# A nanobody along the strand of ferrous iron transport protein A

An arginine sits between a valine and a leucine on a strand of bacterial ferrous iron transport protein A, putting a positive charge in an otherwise greasy stretch. That strand and the helices beside it form the site for the nanobody followed here. Every structure and every change in binding comes from a computational model, and none has been observed in an experiment.

The target sequence: MEFGANSPKPLTTFRSGDEIEIVRIPGCGMRKRLADLGITAGACIKVLRSDFSGPVLILVKCVRLAIGRGIASKIICRETSECQLQQQKDENCPA

The starting nanobody: EVQLQASGGGFVQPGGSLRLSCAASGYTSSINGIGWFRQAPGKEREFVSAIDRDDPSRTYYADSVKGRFTISRDNSKNTVYLQMNSLRAEDTATYYCAPILLLGSPDDYIGYDYWGQGTQVTVSS

In silico complex, binder last:
Amino acid sequence: MEFGANSPKPLTTFRSGDEIEIVRIPGCGMRKRLADLGITAGACIKVLRSDFSGPVLILVKCVRLAIGRGIASKIICRETSECQLQQQKDENCPA
Amino acid sequence: EVQLQASGGGFVQPGGSLRLSCAASGYTSSINGIGWFRQAPGKEREFVSAIDRDDPSRTYYADSVKGRFTISRDNSKNTVYLQMNSLRAEDTATYYCAPILLLGSPDDYIGYDYWGQGTQVTVSS
Repeated sequence: MEFGANSPKPLTTFRSGDEIEIVRIPGCGMRKRLADLGITAGACIKVLRSDFSGPVLILVKCVRLAIGRGIASKIICRETSECQLQQQKDENCPA
Repeated sequence: EVQLQASGGGFVQPGGSLRLSCAASGYTSSINGIGWFRQAPGKEREFVSAIDRDDPSRTYYADSVKGRFTISRDNSKNTVYLQMNSLRAEDTATYYCAPILLLGSPDDYIGYDYWGQGTQVTVSS
């Protein structure tokens, strides 16, 4: 049983301030198109806002993205602490 | 860098019409569409409509605006329009246009979280 706080779950289930890693993205075509936006398996993101009805707002490689809830429910993620190192390295990230 | 400018808002009575314009520049290869969003004070920003950059027949509408709003674009693909008919008080909001990746349905989109200056639409008697 791989229960616990770090079990993979949909992006829509995380809360503002969570630092997460993308585990899986559905479909090969979708993965390619999302990769152009920095959304790939292994990518580290910070959840900026995740309400129950609006888009999920995330920060990935200094880019703020609004993710419609349909696709957000299909992106599987888990919590991680390692993403802060990547964000600290990007000196072109205005606050 | 993609820059979008929404314009054409105004004050109109219920049942009236407005046409919003979105002038776009600097498209990227990862963006296949332009979307309209709106936000009323105290509410979350919501999807209104979108159009595919290359196929103008690929249009999308939120259920709340279907049959009343029509999205289109000019032949140069530099301007996207939102024709808003049969306007209601609940359509009052600041309207924004934004470059988005369209993935097949209104809830399946991804866009940048900066949409520039919006245009105010106020529907009141």

Residues are numbered sequentially along each chain, without an antibody numbering scheme. The nanobody's CDR3 loop runs along the target, making backbone hydrogen bonds to target R64, A66, G68 and G70. Each design applies replacements to the parent, meaning the best design so far, and is compared with it. All replacements are in the binder.

## CDR3 from the helices to the strand

The first design is D107T. Binder D107 meets the target through a backbone hydrogen bond to G70. Predicted affinity is higher, and this design becomes the parent. Threonine keeps the same bond, while nearby leucines shift: binder L102 takes over from L101 against target R33. These contacts offer no clear reason for the gain.

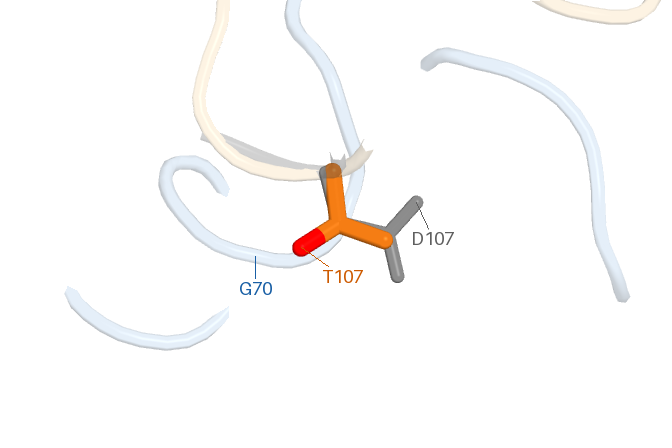
D107T beside target G70, with the old side chain in gray, the new one in orange and target residues in blue. Each close-up shows one of several predicted models, with close polar atoms joined by dashes; the description keeps to bonds found in a majority of the models.

Next come L101W, I110R and G111S together. Binder L101 rests against target L37, I110 nestles among target L34, L37, L65, I67 and I71, and G111 bonds to the backbone of target A66. The predicted effect is strongly negative, and the model cannot place the nanobody reliably. Forcing a charged arginine into a hydrophobic pocket is a likely cause, though the other replacements may contribute.

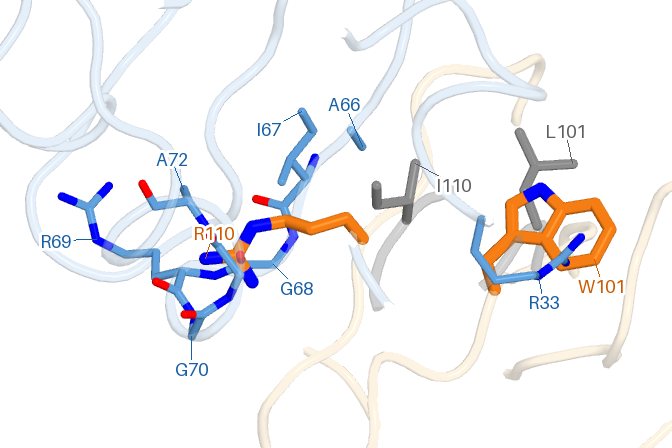
I110R and L101W laid onto the parent's pose, near target R33 and the stretch from A66 to A72.

Y112K replaces a tyrosine that lies against target V63 and L65. The design scores below the parent. Lysine only grazes target V63, R64 and L65, and its positive charge may be unwelcome so near the arginine.

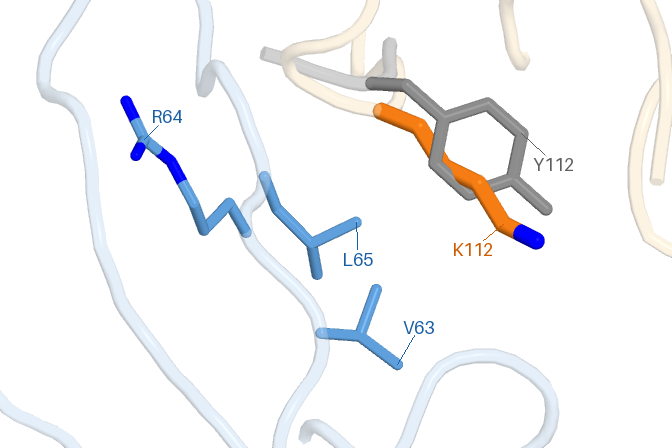
Y112K beside target V63, R64 and L65.

Another design combines T107Y, D108F and D113M. Binder T107 holds the backbone bond to target G70. D108 touches target G70 and I71, hydrogen-bonds to the I71 backbone and forms a salt bridge with K74. D113 touches target L57 and holds R64 by both a backbone bond and a salt bridge. Predicted affinity falls. Y107 adds a backbone bond to target I71, F108 reaches target M30, and M113 spreads onto target L65 and A66, but both salt bridges are gone. The added hydrophobic contact probably fails to repay the lost polar pairing.

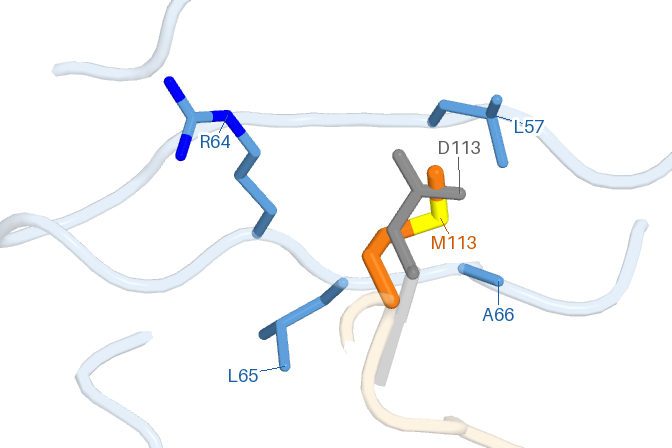
D113M with target L57, R64, L65 and A66.

I110V, Y112W and D113K change the pocket isoleucine, the tyrosine over target V63 and L65, and the aspartate paired with target R64. This design is far inferior by the score, with no dependable docking. Lysine would face a like charge in R64, a plausible problem that cannot be separated from the other changes.

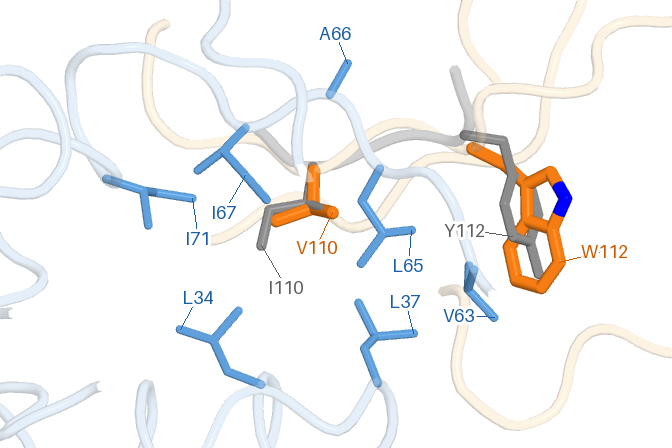
I110V and Y112W among target L34, L37, V63, L65, I67 and I71.

## The hydrophobic pocket and its rim

D108Y, on its own, replaces the aspartate that bonds to the backbone of target I71 and pairs with K74. Predicted affinity drops sharply, and the binding position becomes uncertain. A small carboxylate suits the start of a helix, where backbone NH groups need partners, and tyrosine probably cannot fill that role. Bulk alone seems an incomplete explanation, since the earlier design containing F108 still docks.

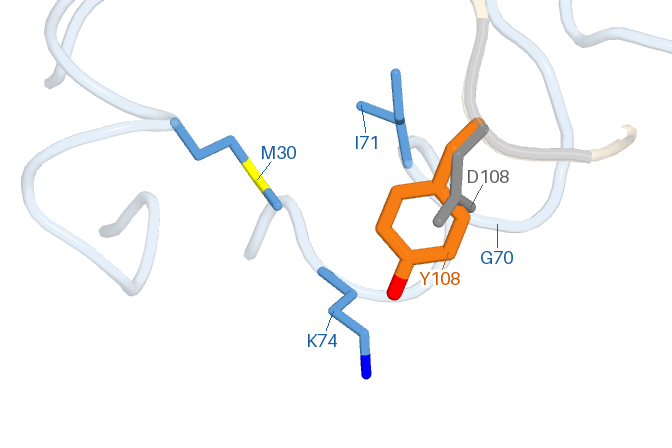
D108Y near target M30, G70, I71 and K74.

I110L swaps the residue enclosed by target L34, L37, L65, I67 and I71 for its isomer. The predicted effect is negative. Leucine keeps L34 and I67 but loses L37, L65 and I71. It branches farther from the backbone than isoleucine does, so the pocket appears to care about shape as well as greasiness.

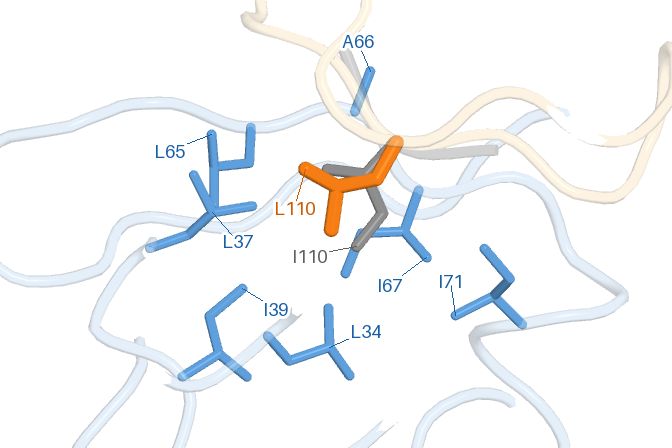
I110L in the pocket around target L34, L37, L65, I67 and I71.

S30T, L102A and Y109L arrive together. Binder S30, in CDR1, has no lasting contact in this parent, L102 leans on target R33, and Y109 both touches target G68 and bonds to its backbone. The design scores far below the parent, and the model finds no trustworthy arrangement. Shrinking the side chains at 102 and 109 may remove support on either side of the pocket, but this design cannot apportion the loss.

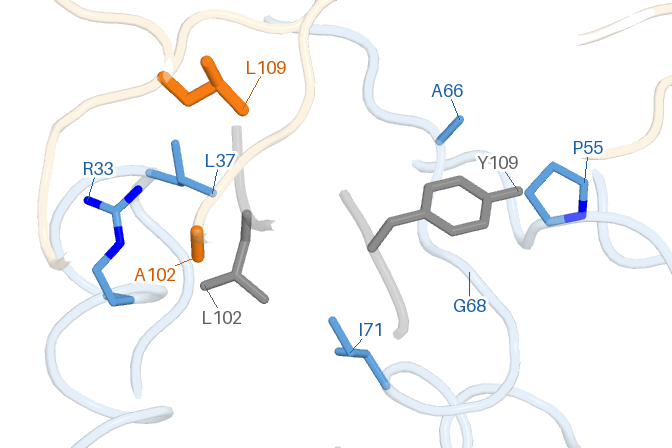
Y109L and L102A laid onto the parent's pose, near target R33, L37, P55, G68 and I71.

## Backbone pairing along the strand

T107N, G111W and D113T alter residues that bond to the backbones of target G70, A66 and R64, respectively, with D113 also supplying the salt bridge to R64. Predicted affinity is lower. The backbone bonds all survive, W111 gains contact with target P55 and A66, and T113 adds a hydrogen bond to the R64 backbone. The salt bridge disappears, however, as it does with M113, and is again a reasonable suspect.

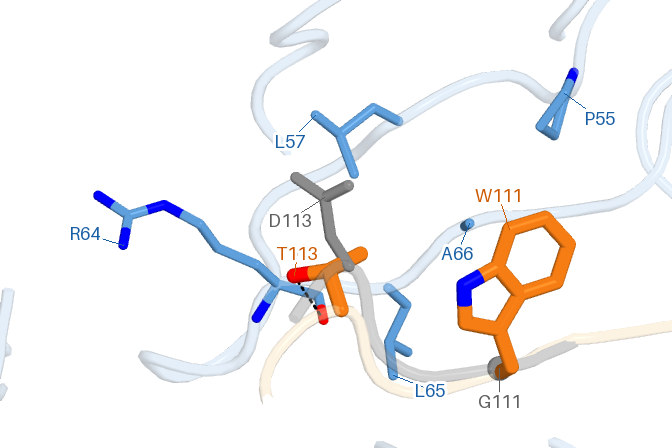
D113T and G111W along target P55, L57, R64, L65 and A66.

G111A and Y112I change the glycine bonded to target A66 and the tyrosine lying on target V63 and L65. The design is superior by the score, and both replacements carry forward. A111 keeps the backbone bond, while I112 merely brushes target V63, R64 and L65, so close contact there looks dispensable. Alanine may stiffen the loop and isoleucine favors an extended backbone, either of which could help the strand pairing.

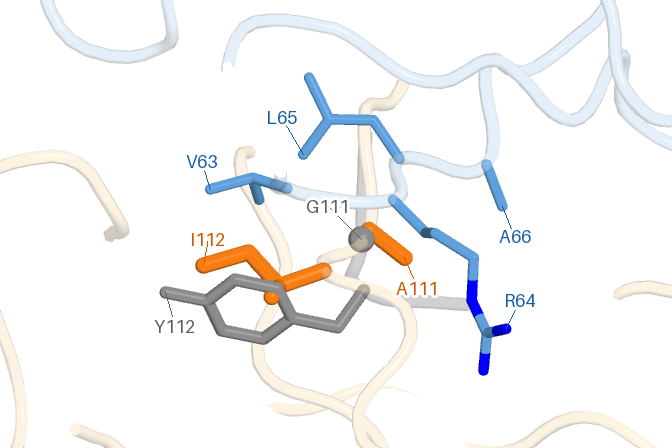
Y112I and G111A beside target V63, R64, L65 and A66.

The following design makes G104L, T107D and I112L. Binder G104 has no persistent contact, T107 now bonds to the backbones of target G70 and I71, and I112 skims the strand. Predicted affinity rises, making this the parent. L104 lightly touches target M30 and R33, D107 keeps only the G70 bond, and L112 stays peripheral. Binder D108 regains contact with target I71, as does D113 with target L65. No single replacement can take the credit, and aspartate's return shows that an improved design does not require T107.

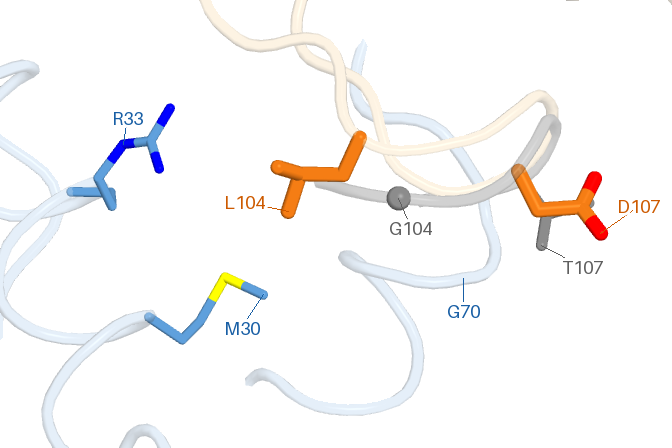
T107D and G104L near target M30, R33 and G70.

## Around target P55, G68 and G70

D107F, D108E and I110Y replace the aspartate bonded to target G70, the aspartate paired with target K74, and the isoleucine now touching target L37, L65 and I67. The predicted effect is large and negative, leaving no credible model of the complex. Tyrosine may overfill the pocket, and glutamate, despite keeping the charge, may be too long to bond to the start of the helix.

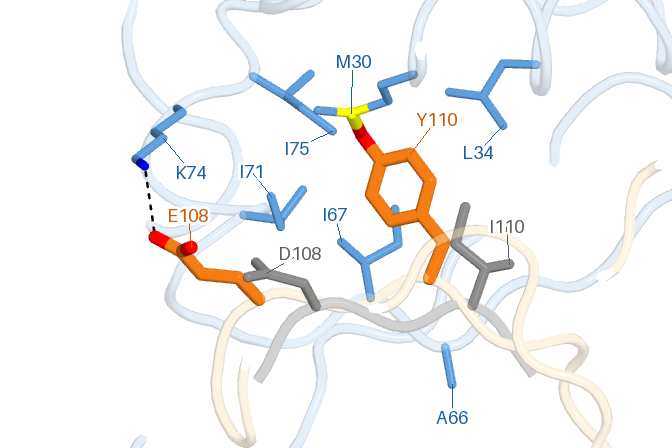
I110Y and D108E near target M30, L34, I67, I71 and K74.

Y109L now appears alone. In this parent the tyrosine lies against target P55 and G68 and bonds to the G68 backbone. Predicted affinity is much lower. Leucine preserves the hydrogen bond but loses the close fit against both residues. A flat aromatic ring probably covers proline and glycine better than a branched side chain can, which may also explain part of the earlier loss with Y109L.

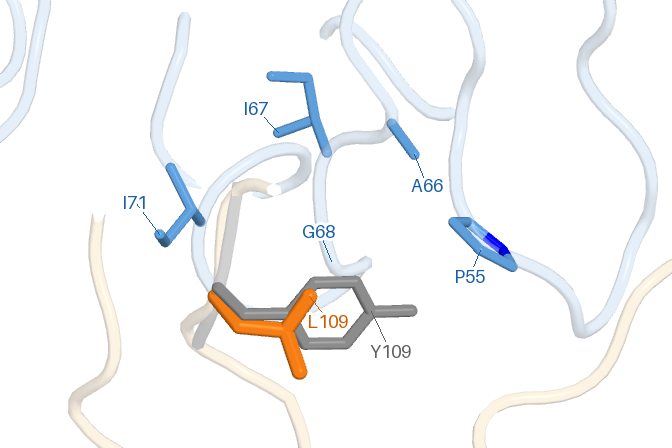
Y109L beside target P55, A66, I67, G68 and I71.

L101I and Y109F modify the leucine against target L37 and that same tyrosine. This pair scores below the parent. F109 retains the tyrosine's contacts and I101 still touches target L37, while the backbone of binder 101 and binder N32 both gain hydrogen bonds to target R33. The contacts do not explain the decline, which could come from either replacement.

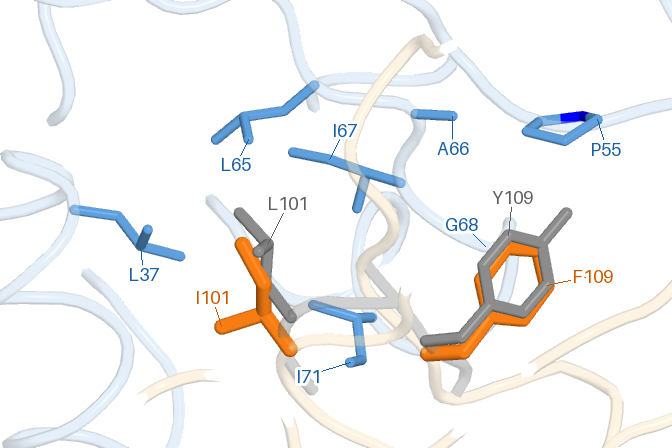
Y109F and L101I near target L37, P55, L65, G68 and I71.

## The outskirts and the core

N32K in CDR1, D52S in CDR2 and S105G in CDR3 all affect residues with no stable hold on the target. The predicted effect is positive, and all three pass into the parent. The new residues make no steady contact either, so any benefit from loop shape or overall charge is conjecture.

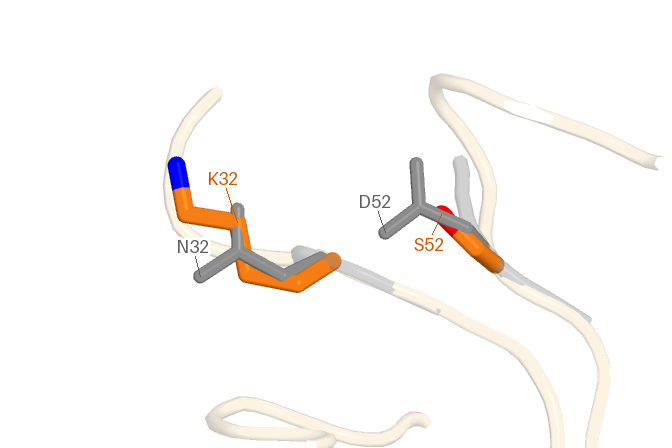
N32K and D52S, with no target residue close enough to be drawn.

S52R changes that CDR2 position again, where serine stands clear of the target. Predicted affinity is essentially unchanged, and the parent stays. Arginine also remains out of contact, which may be why the position accepts such different side chains.

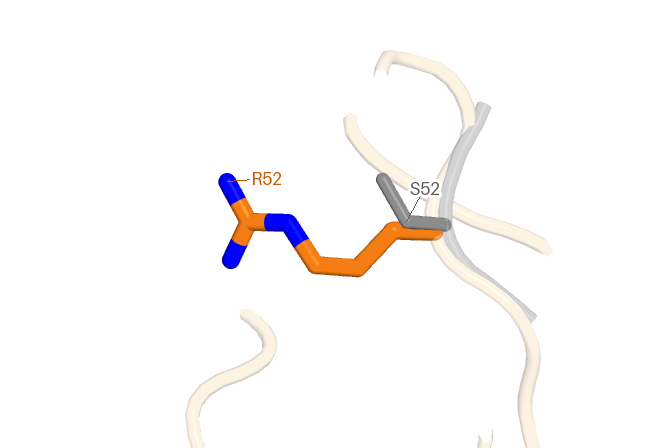
S52R, with no target residue close enough to be drawn.

D107H and I110V replace the aspartate now bonded to the backbones of target R69 and G70 and the isoleucine touching target L37, L65, I67 and I71. The design scores level with the parent and is not carried forward. H107 adds a backbone bond to target I71, while V110 loses its contact with I71 but keeps the rest. Valine shares isoleucine's branching next to the backbone, which may preserve the fit, although the two replacements could also offset each other.

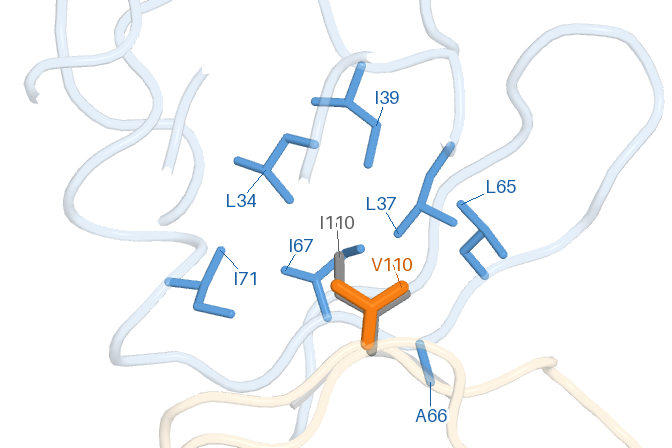
I110V among target L34, L37, I39, L65, I67 and I71.

Y109W and D113E enlarge the ring over target P55 and G68 and lengthen the acid that touches target L57 and L65 and pairs with R64. The predicted effect is neutral, so the parent is retained. W109 extends onto target A66 and I67, and E113 loses L65 but keeps the salt bridge. Preserving both the aromatic face and the negative charge probably accounts for the tolerance.

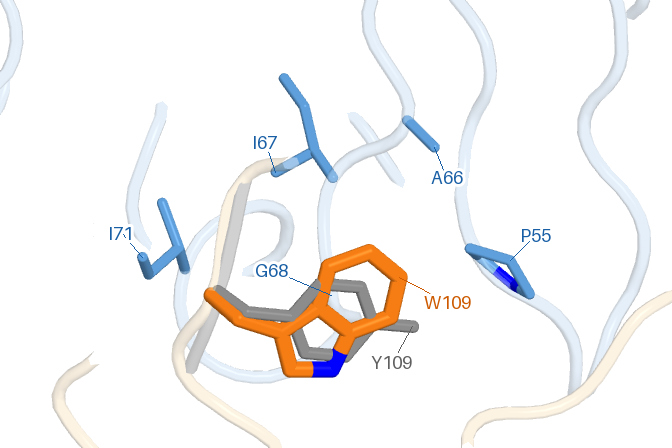
Y109W beside target P55, A66, I67, G68 and I71.

## What the target wants

The best design is the parent formed by N32K, D52S and S105G, which also carries G104L, G111A and Y112L relative to the start. It scores far above the starting nanobody, and its interface is predicted with confidence.

Its sequence: EVQLQASGGGFVQPGGSLRLSCAASGYTSSIKGIGWFRQAPGKEREFVSAISRDDPSRTYYADSVKGRFTISRDNSKNTVYLQMNSLRAEDTATYYCAPILLLLGPDDYIALDYWGQGTQVTVSS

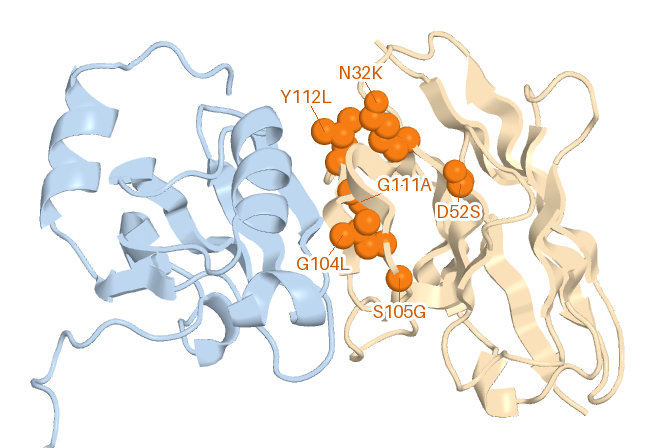
The final complex, with the target in pale blue, the binder in pale orange and side chains that differ from the start as orange spheres.

The predictions favor a CDR3 whose backbone follows the target, with binder 107, 109, 111 and 113 bonding to target G70, G68, A66 and R64. Binder 110 should fill the pocket of target L37, L65, I67 and I71 with isoleucine or perhaps valine, while binder L101 and L102 cover the neighboring helices. Position 109 wants an aromatic ring over target P55 and G68, tyrosine or possibly tryptophan. Position 113 wants an acid facing target R64. Position 108 favors aspartate, whose bond to the target I71 backbone persists in the best design even though its salt bridge to K74 does not.

There is more freedom at binder 107 and 52, and alanine at 111 with an aliphatic residue at 112 fares well. The predictions argue against leucine at 109 or 110, tyrosine at 108 and lysine at 112. With less certainty, because these changes come only in combinations, they also discourage a charged or bulky residue in the pocket and trading the acid at 113 for extra hydrophobic contact.